# Designing a minibinder against a Coprobacillaceae hydrolase

A tryptophan in one of the target's loops is the most distinctive residue of this site, with tyrosine, methionine and leucine on strands nearby. The target is a hydrolase from Coprobacillaceae, possibly just one domain of it, and the binder is a 65-residue miniprotein. All structures and binding effects here are computed, and none is an experimental finding.

Target sequence: MFLIISPVYLTGAHQNTDELKIIYNQIAKKEKSINACSLDGQAVYTWGYPTTKGRILVTGDAYKNLIPTGHAAIVYSQNRVVEALSNGVVTGKNDWNKSKNTCWGLYVTDVTENQAKKVADWCYSQRGKPYNIKYYDVNTRSKFYCSQLVWAGFKDKYNVDLNTSQYGAAVHPLELVSSDKTMILYKR

Starting binder: MTIKAIFANSKYVYFRYGGRIFRFPAGMRFTAEAVKREAKKDFDVPPSIDYEKFARALRRFRRRR

The predicted pose of the binder on its target:
Amino acid sequence: MFLIISPVYLTGAHQNTDELKIIYNQIAKKEKSINACSLDGQAVYTWGYPTTKGRILVTGDAYKNLIPTGHAAIVYSQNRVVEALSNGVVTGKNDWNKSKNTCWGLYVTDVTENQAKKVADWCYSQRGKPYNIKYYDVNTRSKFYCSQLVWAGFKDKYNVDLNTSQYGAAVHPLELVSSDKTMILYKR
Amino acid sequence: MTIKAIFANSKYVYFRYGGRIFRFPAGMRFTAEAVKREAKKDFDVPPSIDYEKFARALRRFRRRR
Repeated sequence: MFLIISPVYLTGAHQNTDELKIIYNQIAKKEKSINACSLDGQAVYTWGYPTTKGRILVTGDAYKNLIPTGHAAIVYSQNRVVEALSNGVVTGKNDWNKSKNTCWGLYVTDVTENQAKKVADWCYSQRGKPYNIKYYDVNTRSKFYCSQLVWAGFKDKYNVDLNTSQYGAAVHPLELVSSDKTMILYKR
Repeated sequence: MTIKAIFANSKYVYFRYGGRIFRFPAGMRFTAEAVKREAKKDFDVPPSIDYEKFARALRRFRRRR
């Protein structure tokens, strides 16, 4: 393991573990805070699985060997999402309550419903662009990874920055859940 | 339809009603006209609901808090 260890390798391995713990703790805090405000004393949410255009879906399930701890998409319609997959930006099924082991449904608090719809349309207009494996290269708009696509839509259209900076410039899918600009409406 | 308060900050209070999320400026008086006006801003076309009933429910909710 050591004698000559690349700073990137050692830092990446260490940061990924510690940063994930921090993000999950932030998510737990957020869930507890939402429950404290609930009139019904319900857990995190009482909303059904999101079918409204412009909601965000996040899973903690691994996405191939590309992002081992998460994937993200934006709801485009009742039965479709827009997502960046290894084969590019595409539409997919809005069935994450059934097809994923974990799922959060998010509402972005700093935009109107109409603005969230327009972000989904912007993400849809990015279809066909290839996957971005350079996760810290978030400024490109010629290629996207899953959470970058969603983040870029809100950042570019309405200057709403969903990144928490826990991974620096890179946008981890779970940072969308812990963001102070999202509300958790659904969790499975 | 029931009202559920779901979130608030210094600018807005957020309510679930009729399967939708509505937001209103903090401190706004809940009249049917004002509620519909704010819904127009959020949705472009105000949702087709009974705004008198919604406004009365919002006022009842505020009084009980």

In the starting model, the binder's three strands lie against the target's W47, Y107, T109, M183 and L185. Binder residues 42 to 44 meet the target's E113 and N114, and the binder's second helix reaches target L39. Replacements are always in the binder, and each trial is built on and compared with the best design so far.

Trial 1. Replacing A with G at position 5, F with M at position 7 and I with F at position 21 is predicted to weaken binding greatly. No reliable pose emerges. Beforehand, binder A5 grazes target L39, F7 rests on target T109 and M183, and I21 sits among the target's W47, Y107 and L185. A phenyl ring may be too bulky for that last spot, but the replacements cannot be judged separately.

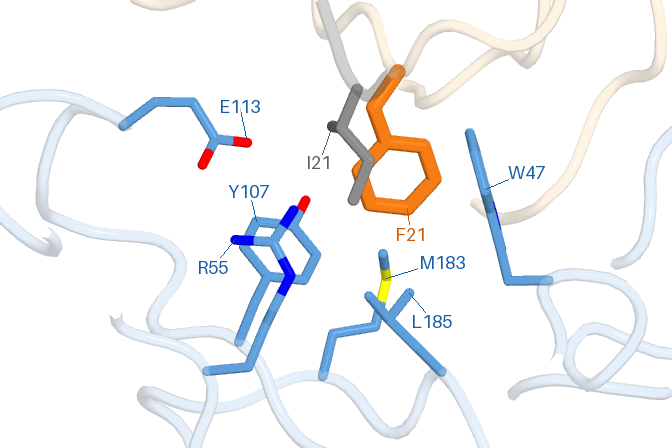
I to F at position 21 near target W47, Y107 and L185, with the old side chain gray, the new one orange and target residues blue. Only one of the repeated predictions is pictured each time, with dashes for its possible hydrogen bonds; the text counts only contacts that most of the models share.

Trial 2. In the variant with R to N at position 16, G to W at position 19 and D to G at position 42, predicted recognition of the target is much poorer. The model cannot place the binder with confidence. Binder R16 had hydrogen-bonded to target T46 and leaned on W47, which G19 also brushed, while binder D42 paired its backbone with target E113 and N114. Glycine could loosen that pairing, and tryptophan could crowd the binder's loop.

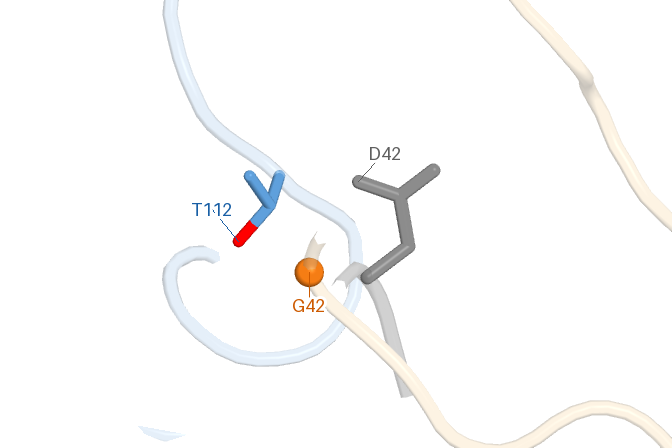
D to G at position 42, with target T112.

Trial 3. For predicted binding, the combination of A to G at position 5, Y to F at position 14 and R to K at position 16 is highly beneficial. Binder F14 gives up tyrosine's hydrogen bond to the target's T109 backbone and lies against both Y107 and T109. Binder K16 stays on target W47 without the bond to T46, and G5 lightly touches W47. Elsewhere, binder D42 gains a bond to the target's E113 backbone, while binder K4 loses its salt bridge to target D40 and binder I6 leaves target M183. The strands may seat better on this largely nonpolar surface, though no single replacement can take the credit. All three are carried forward.

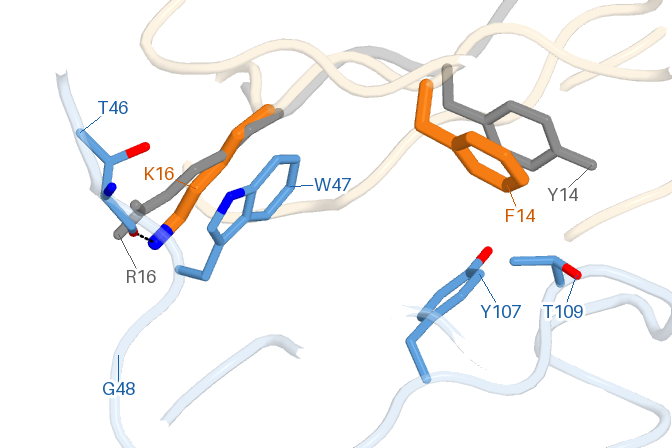
Y to F at position 14 and R to K at position 16, with target T46, W47, Y107 and T109.

Trial 4. Changing G to P at position 5, Y to M at position 12 and R to Y at position 23 yields a binder expected to grip less firmly. It adopts a different pose, with binder M12 on target Y107 and P5 making no lasting contact. Binder Y23 hydrogen-bonds to target R55 and lies against R55, Y107 and L185. These contacts apparently do not make up for R23's bonds to the target backbone at T109 and V111.

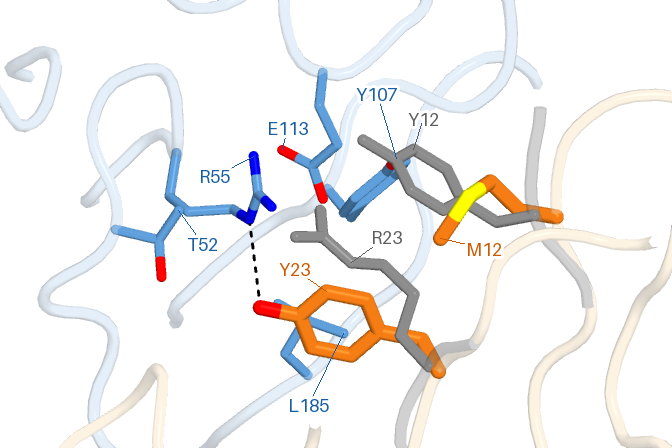
R to Y at position 23 and Y to M at position 12, with the old binder laid onto the new pose beside target R55, Y107 and L185.

Trial 5. If G to E at position 5, K to R at position 16 and F to Y at position 61 are tested together, the model expects them to come out far behind the best design so far. Binder R16 still rests on target W47, but E5 has no stable partner and Y61 loses phenylalanine's contact with target L39. Binder I6 and F7 pick up target M183 and T109, respectively. The contacts do not explain so large a drop.

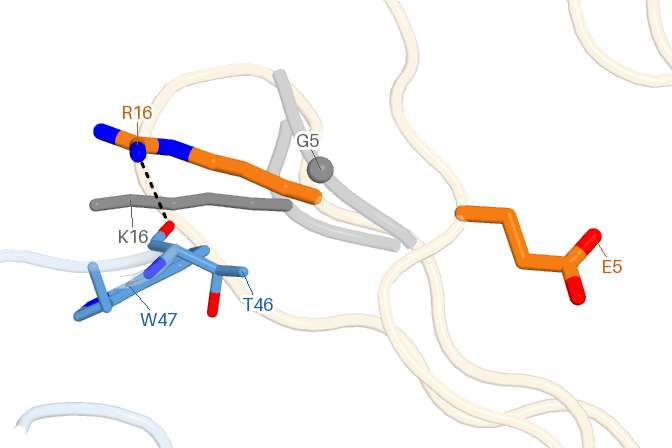
K to R at position 16 and G to E at position 5, with target T46 and W47.

Trial 6. Change: F to M at position 7, Y to L at position 12 and F to L at position 14. Predicted hold on the target: much looser. The pose shifts. Binder M7 spreads over target A36, T46, W47, M183 and L185, both new leucines reach M183, and the first strand forms backbone bonds to target N35 and C37. However, binder I21 loses target L185, and binder D42 loses its bonds to target E113. The established contacts may be worth more than the new ones.

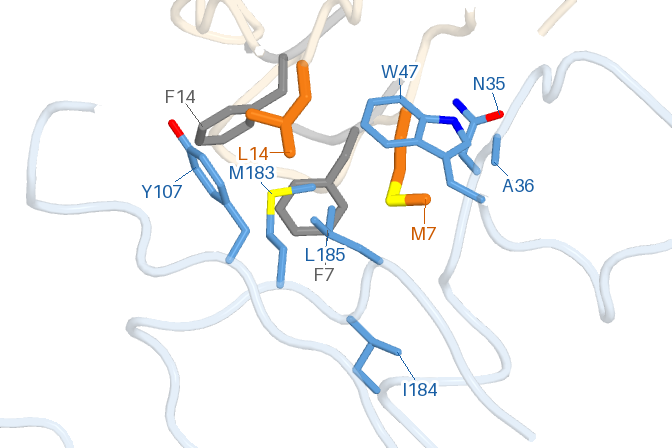
F to M at position 7 and F to L at position 14, with target A36, W47, Y107, M183 and L185.

Trial 7. The prediction is that K to H at position 11, F to Y at position 61 and R to T at position 64 sharply weaken binding. Binder Y61 keeps target L39 and adds hydrogen bonds to the L39 backbone and D40, while position 64 has no lasting contact before or after. Binder K11's salt bridge to target D110 disappears. That loss is a plausible cause, since histidine is shorter and usually uncharged, although Y61 also appears in the poor result of trial 5.

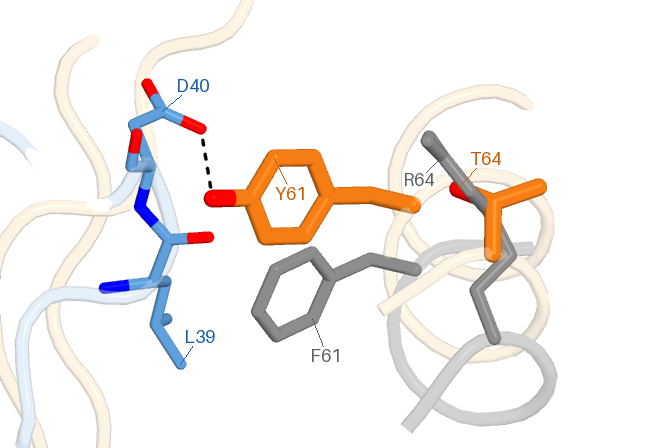
F to Y at position 61 and R to T at position 64, with target L39 and D40.

Trial 8. With K to R at position 4, K to R at position 16 and D to N at position 42, modelled recognition is far poorer. Binder R4 gains a salt bridge to target D40 and a hydrogen bond to Q42, and binder R16 adds a bond to the target's T46 backbone. Binder N42 keeps the backbone pairing with target N114 but loses all of aspartate's contacts with E113. The added polar contacts seem unable to offset this.

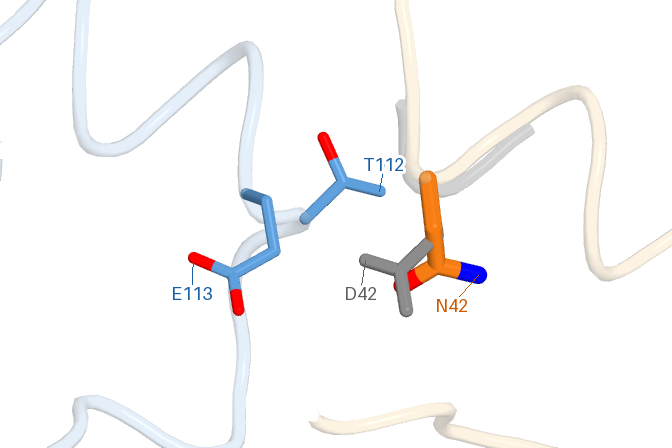
D to N at position 42, with target T112 and E113.

Trial 9. Together, F to R at position 14, I to F at position 21 and F to M at position 61 are predicted to be very harmful to binding. No dependable pose is found. Binder F14 and I21 had both covered target Y107, and binder F61 had rested on target L39. A charge on this nonpolar patch could be costly, and F21 again accompanies an uncertain pose, as in trial 1.

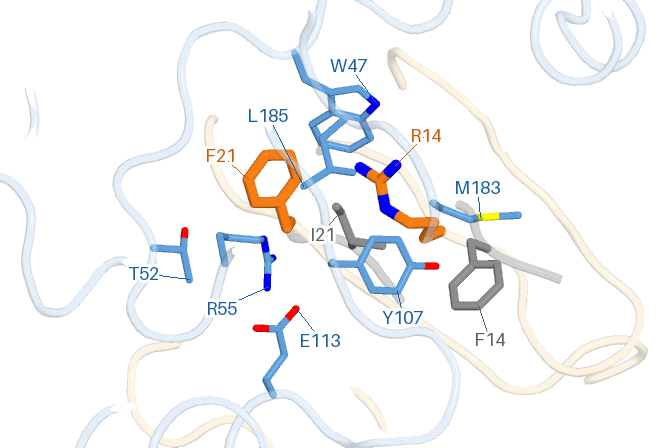
I to F at position 21 and F to R at position 14, with target W47, Y107, T109 and L185.

Trial 10. Changing I to S at position 6, F to R at position 7 and K to R at position 41 gives a binder predicted to grip more firmly. Binder R7 keeps phenylalanine's contacts with target I34 and M183, adds W47 and hydrogen-bonds to the I184 backbone. Arginine probably suits this spot because its long stem can lie on nonpolar groups while its tip donates hydrogen bonds. Binder S6 trades contact with target S38 and L39 for a light touch on C37, V44 and W47, and R41 only grazes target T112, as lysine did. The gain belongs to the set, and all three are carried forward.

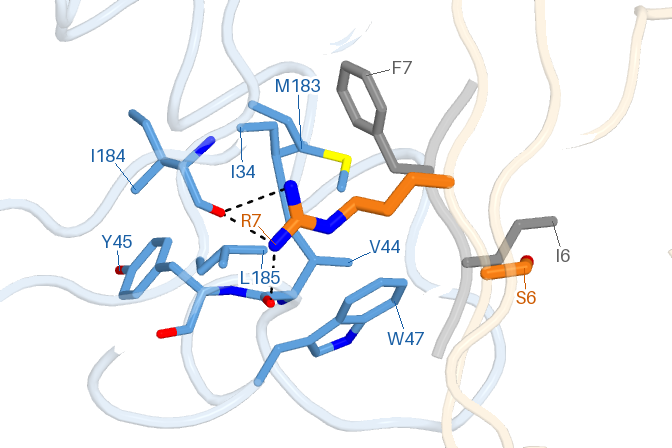
F to R at position 7 and I to S at position 6, with target I34, V44, W47, M183 and I184.

Trial 11. A variant with R to Q at position 7, F to M at position 14 and I to V at position 21 should, by the model, fall behind the best design so far. Binder Q7 forms a backbone bond with target C37 but loses arginine's contacts. Binder M14 exchanges target T109 for W47, and the shorter V21 no longer reaches target L185. Binder D42 also sits close to the like-charged target E113. Thinner packing and repulsion could both contribute.

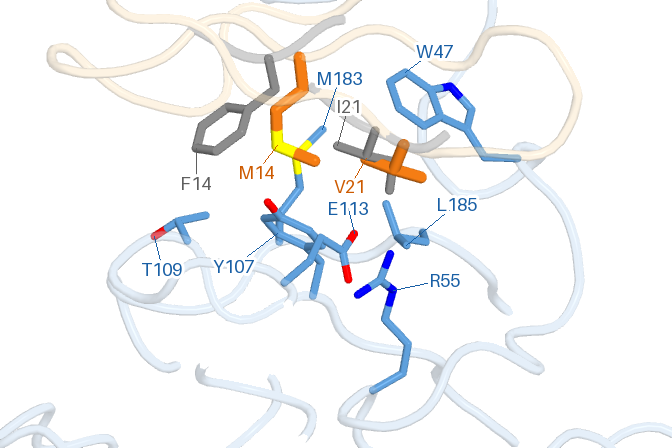
I to V at position 21 and F to M at position 14, with target W47, Y107, T109, M183 and L185.

Trial 12. Change: R to A at position 7, Y to N at position 12 and R to I at position 23. Computed hold on the target: far looser. The binder takes another pose, and its A7 has no lasting contact. Binder N12 hydrogen-bonds to target Y107 and to the T109 and V111 backbone formerly held by binder R23, while I23 lies on target Y107, M183 and L185. As in trial 4, the pose changes when positions 12 and 23 are replaced, suggesting that R23 helps set the binder's orientation.

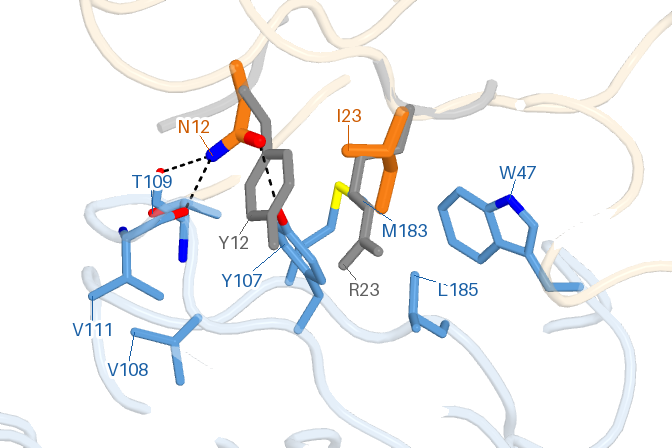
R to I at position 23 and Y to N at position 12, with the old binder laid onto the new pose beside target Y107, T109, V111 and M183.

Trial 13. The expectation is that K to Y at position 11, F to D at position 14 and K to N at position 16 greatly weaken binding. The model settles on no credible pose. These replacements remove the side chains that formed the salt bridge to target D110, covered Y107, T109 and M183, and bonded to the W47 backbone. Aspartate is probably a poor match for the nonpolar surface beneath binder position 14.

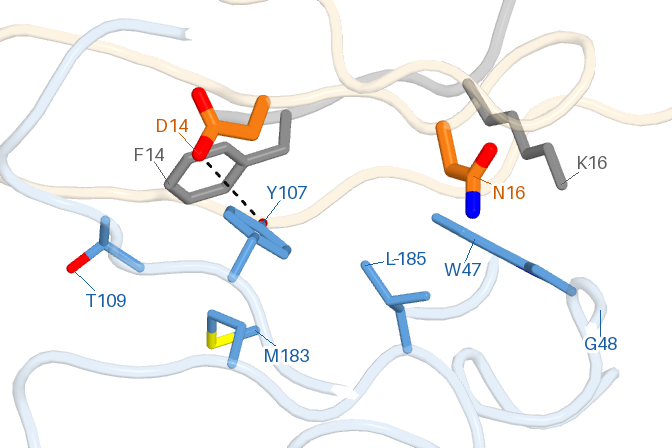
F to D at position 14 and K to N at position 16, with target W47, Y107, T109 and M183.

Trial 14. In the variant with G to K at position 5, S to T at position 6 and I to V at position 21, computed recognition is much poorer. Binder K5 and T6 lose their predecessors' faint contacts around target W47. Binder V21 keeps target W47 and Y107 but again misses L185, which suggests that valine is too short here.

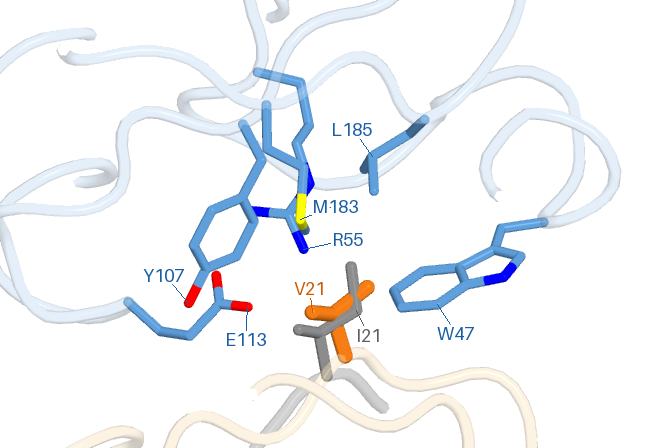
I to V at position 21, with target W47, Y107 and L185.

Trial 15. For modelled binding, the set of G to H at position 5, N to Q at position 9 and F to I at position 15 is strongly detrimental. Binder H5 lies on target L39, Q9 loses a slight touch on target T109, and I15 brushes target W47 as phenylalanine did. These small differences leave the result unexplained.

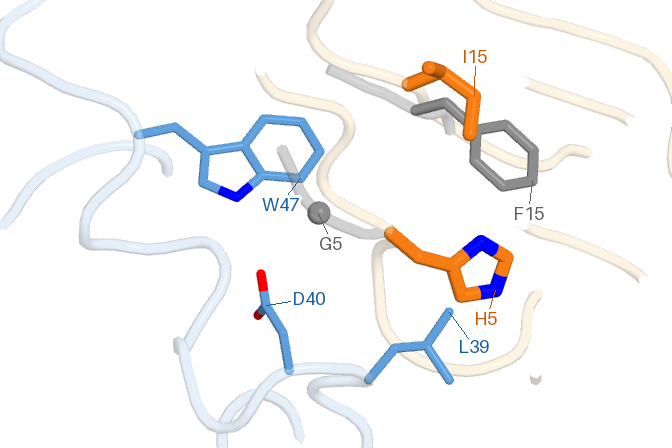
G to H at position 5 and F to I at position 15, with target L39, D40 and W47.

Trial 16. Changing G to D at position 5, F to M at position 14 and R to M at position 41 produces a binder expected to grip less firmly. Binder D5 hydrogen-bonds to target W47 and rests against it, M14 adds W47 to phenylalanine's partners, and M41 still only skims target T112. As in trial 11, binder D42 lies near the like-charged target E113. That repulsion, or the loss of the rigid ring at position 14, may outweigh the added contacts.

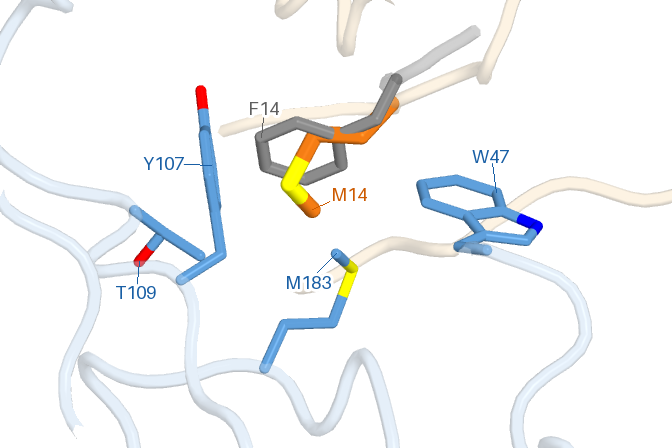
F to M at position 14, with target W47, Y107, T109 and M183.

The best design overall comes from trial 10 and carries G5, S6, R7, F14, K16 and R41. It is predicted to bind far better than the starting design, and its modelled interface is confident.

Final binder: MTIKGSRANSKYVFFKYGGRIFRFPAGMRFTAEAVKREAKRDFDVPPSIDYEKFARALRRFRRRR

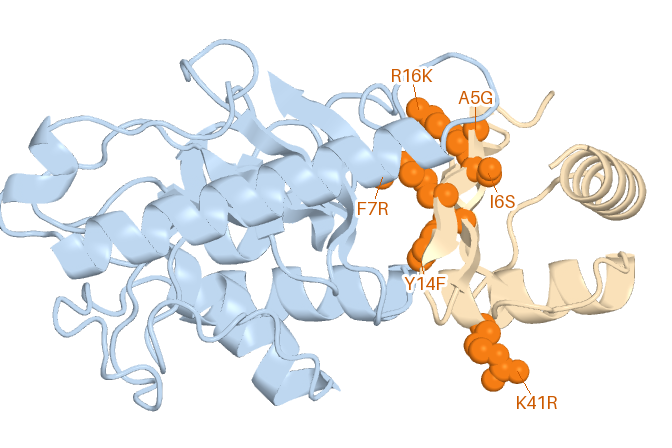
The whole final complex, with the target pale blue, the binder pale orange and side chains that differ from the start as orange spheres.

## What the target wants from a binder

The predictions favor close packing over the target's W47, Y107, M183 and L185. On the binder, that means phenylalanine at position 14, isoleucine at 21, and long side chains with hydrogen-bonding tips at 7 and 16, where R7 reaches the target's I184 backbone and K16 its W47 backbone.

Around this patch, they favor keeping binder K11 paired with target D110, and binder R23 bonded to the target backbone at T109 and V111. Binder D42, F43 and D44 hold target E113 and N114, and binder R65 meets target L39.

Because replacements always come in groups, the cautions are inferences. The predictions argue against charge at binder position 14, a ring or a shorter side chain at 21, larger residues in place of G5, and replacing K11, R23 or D42. New contacts generally fail to improve predicted binding when they come with a changed pose or the loss of these anchors.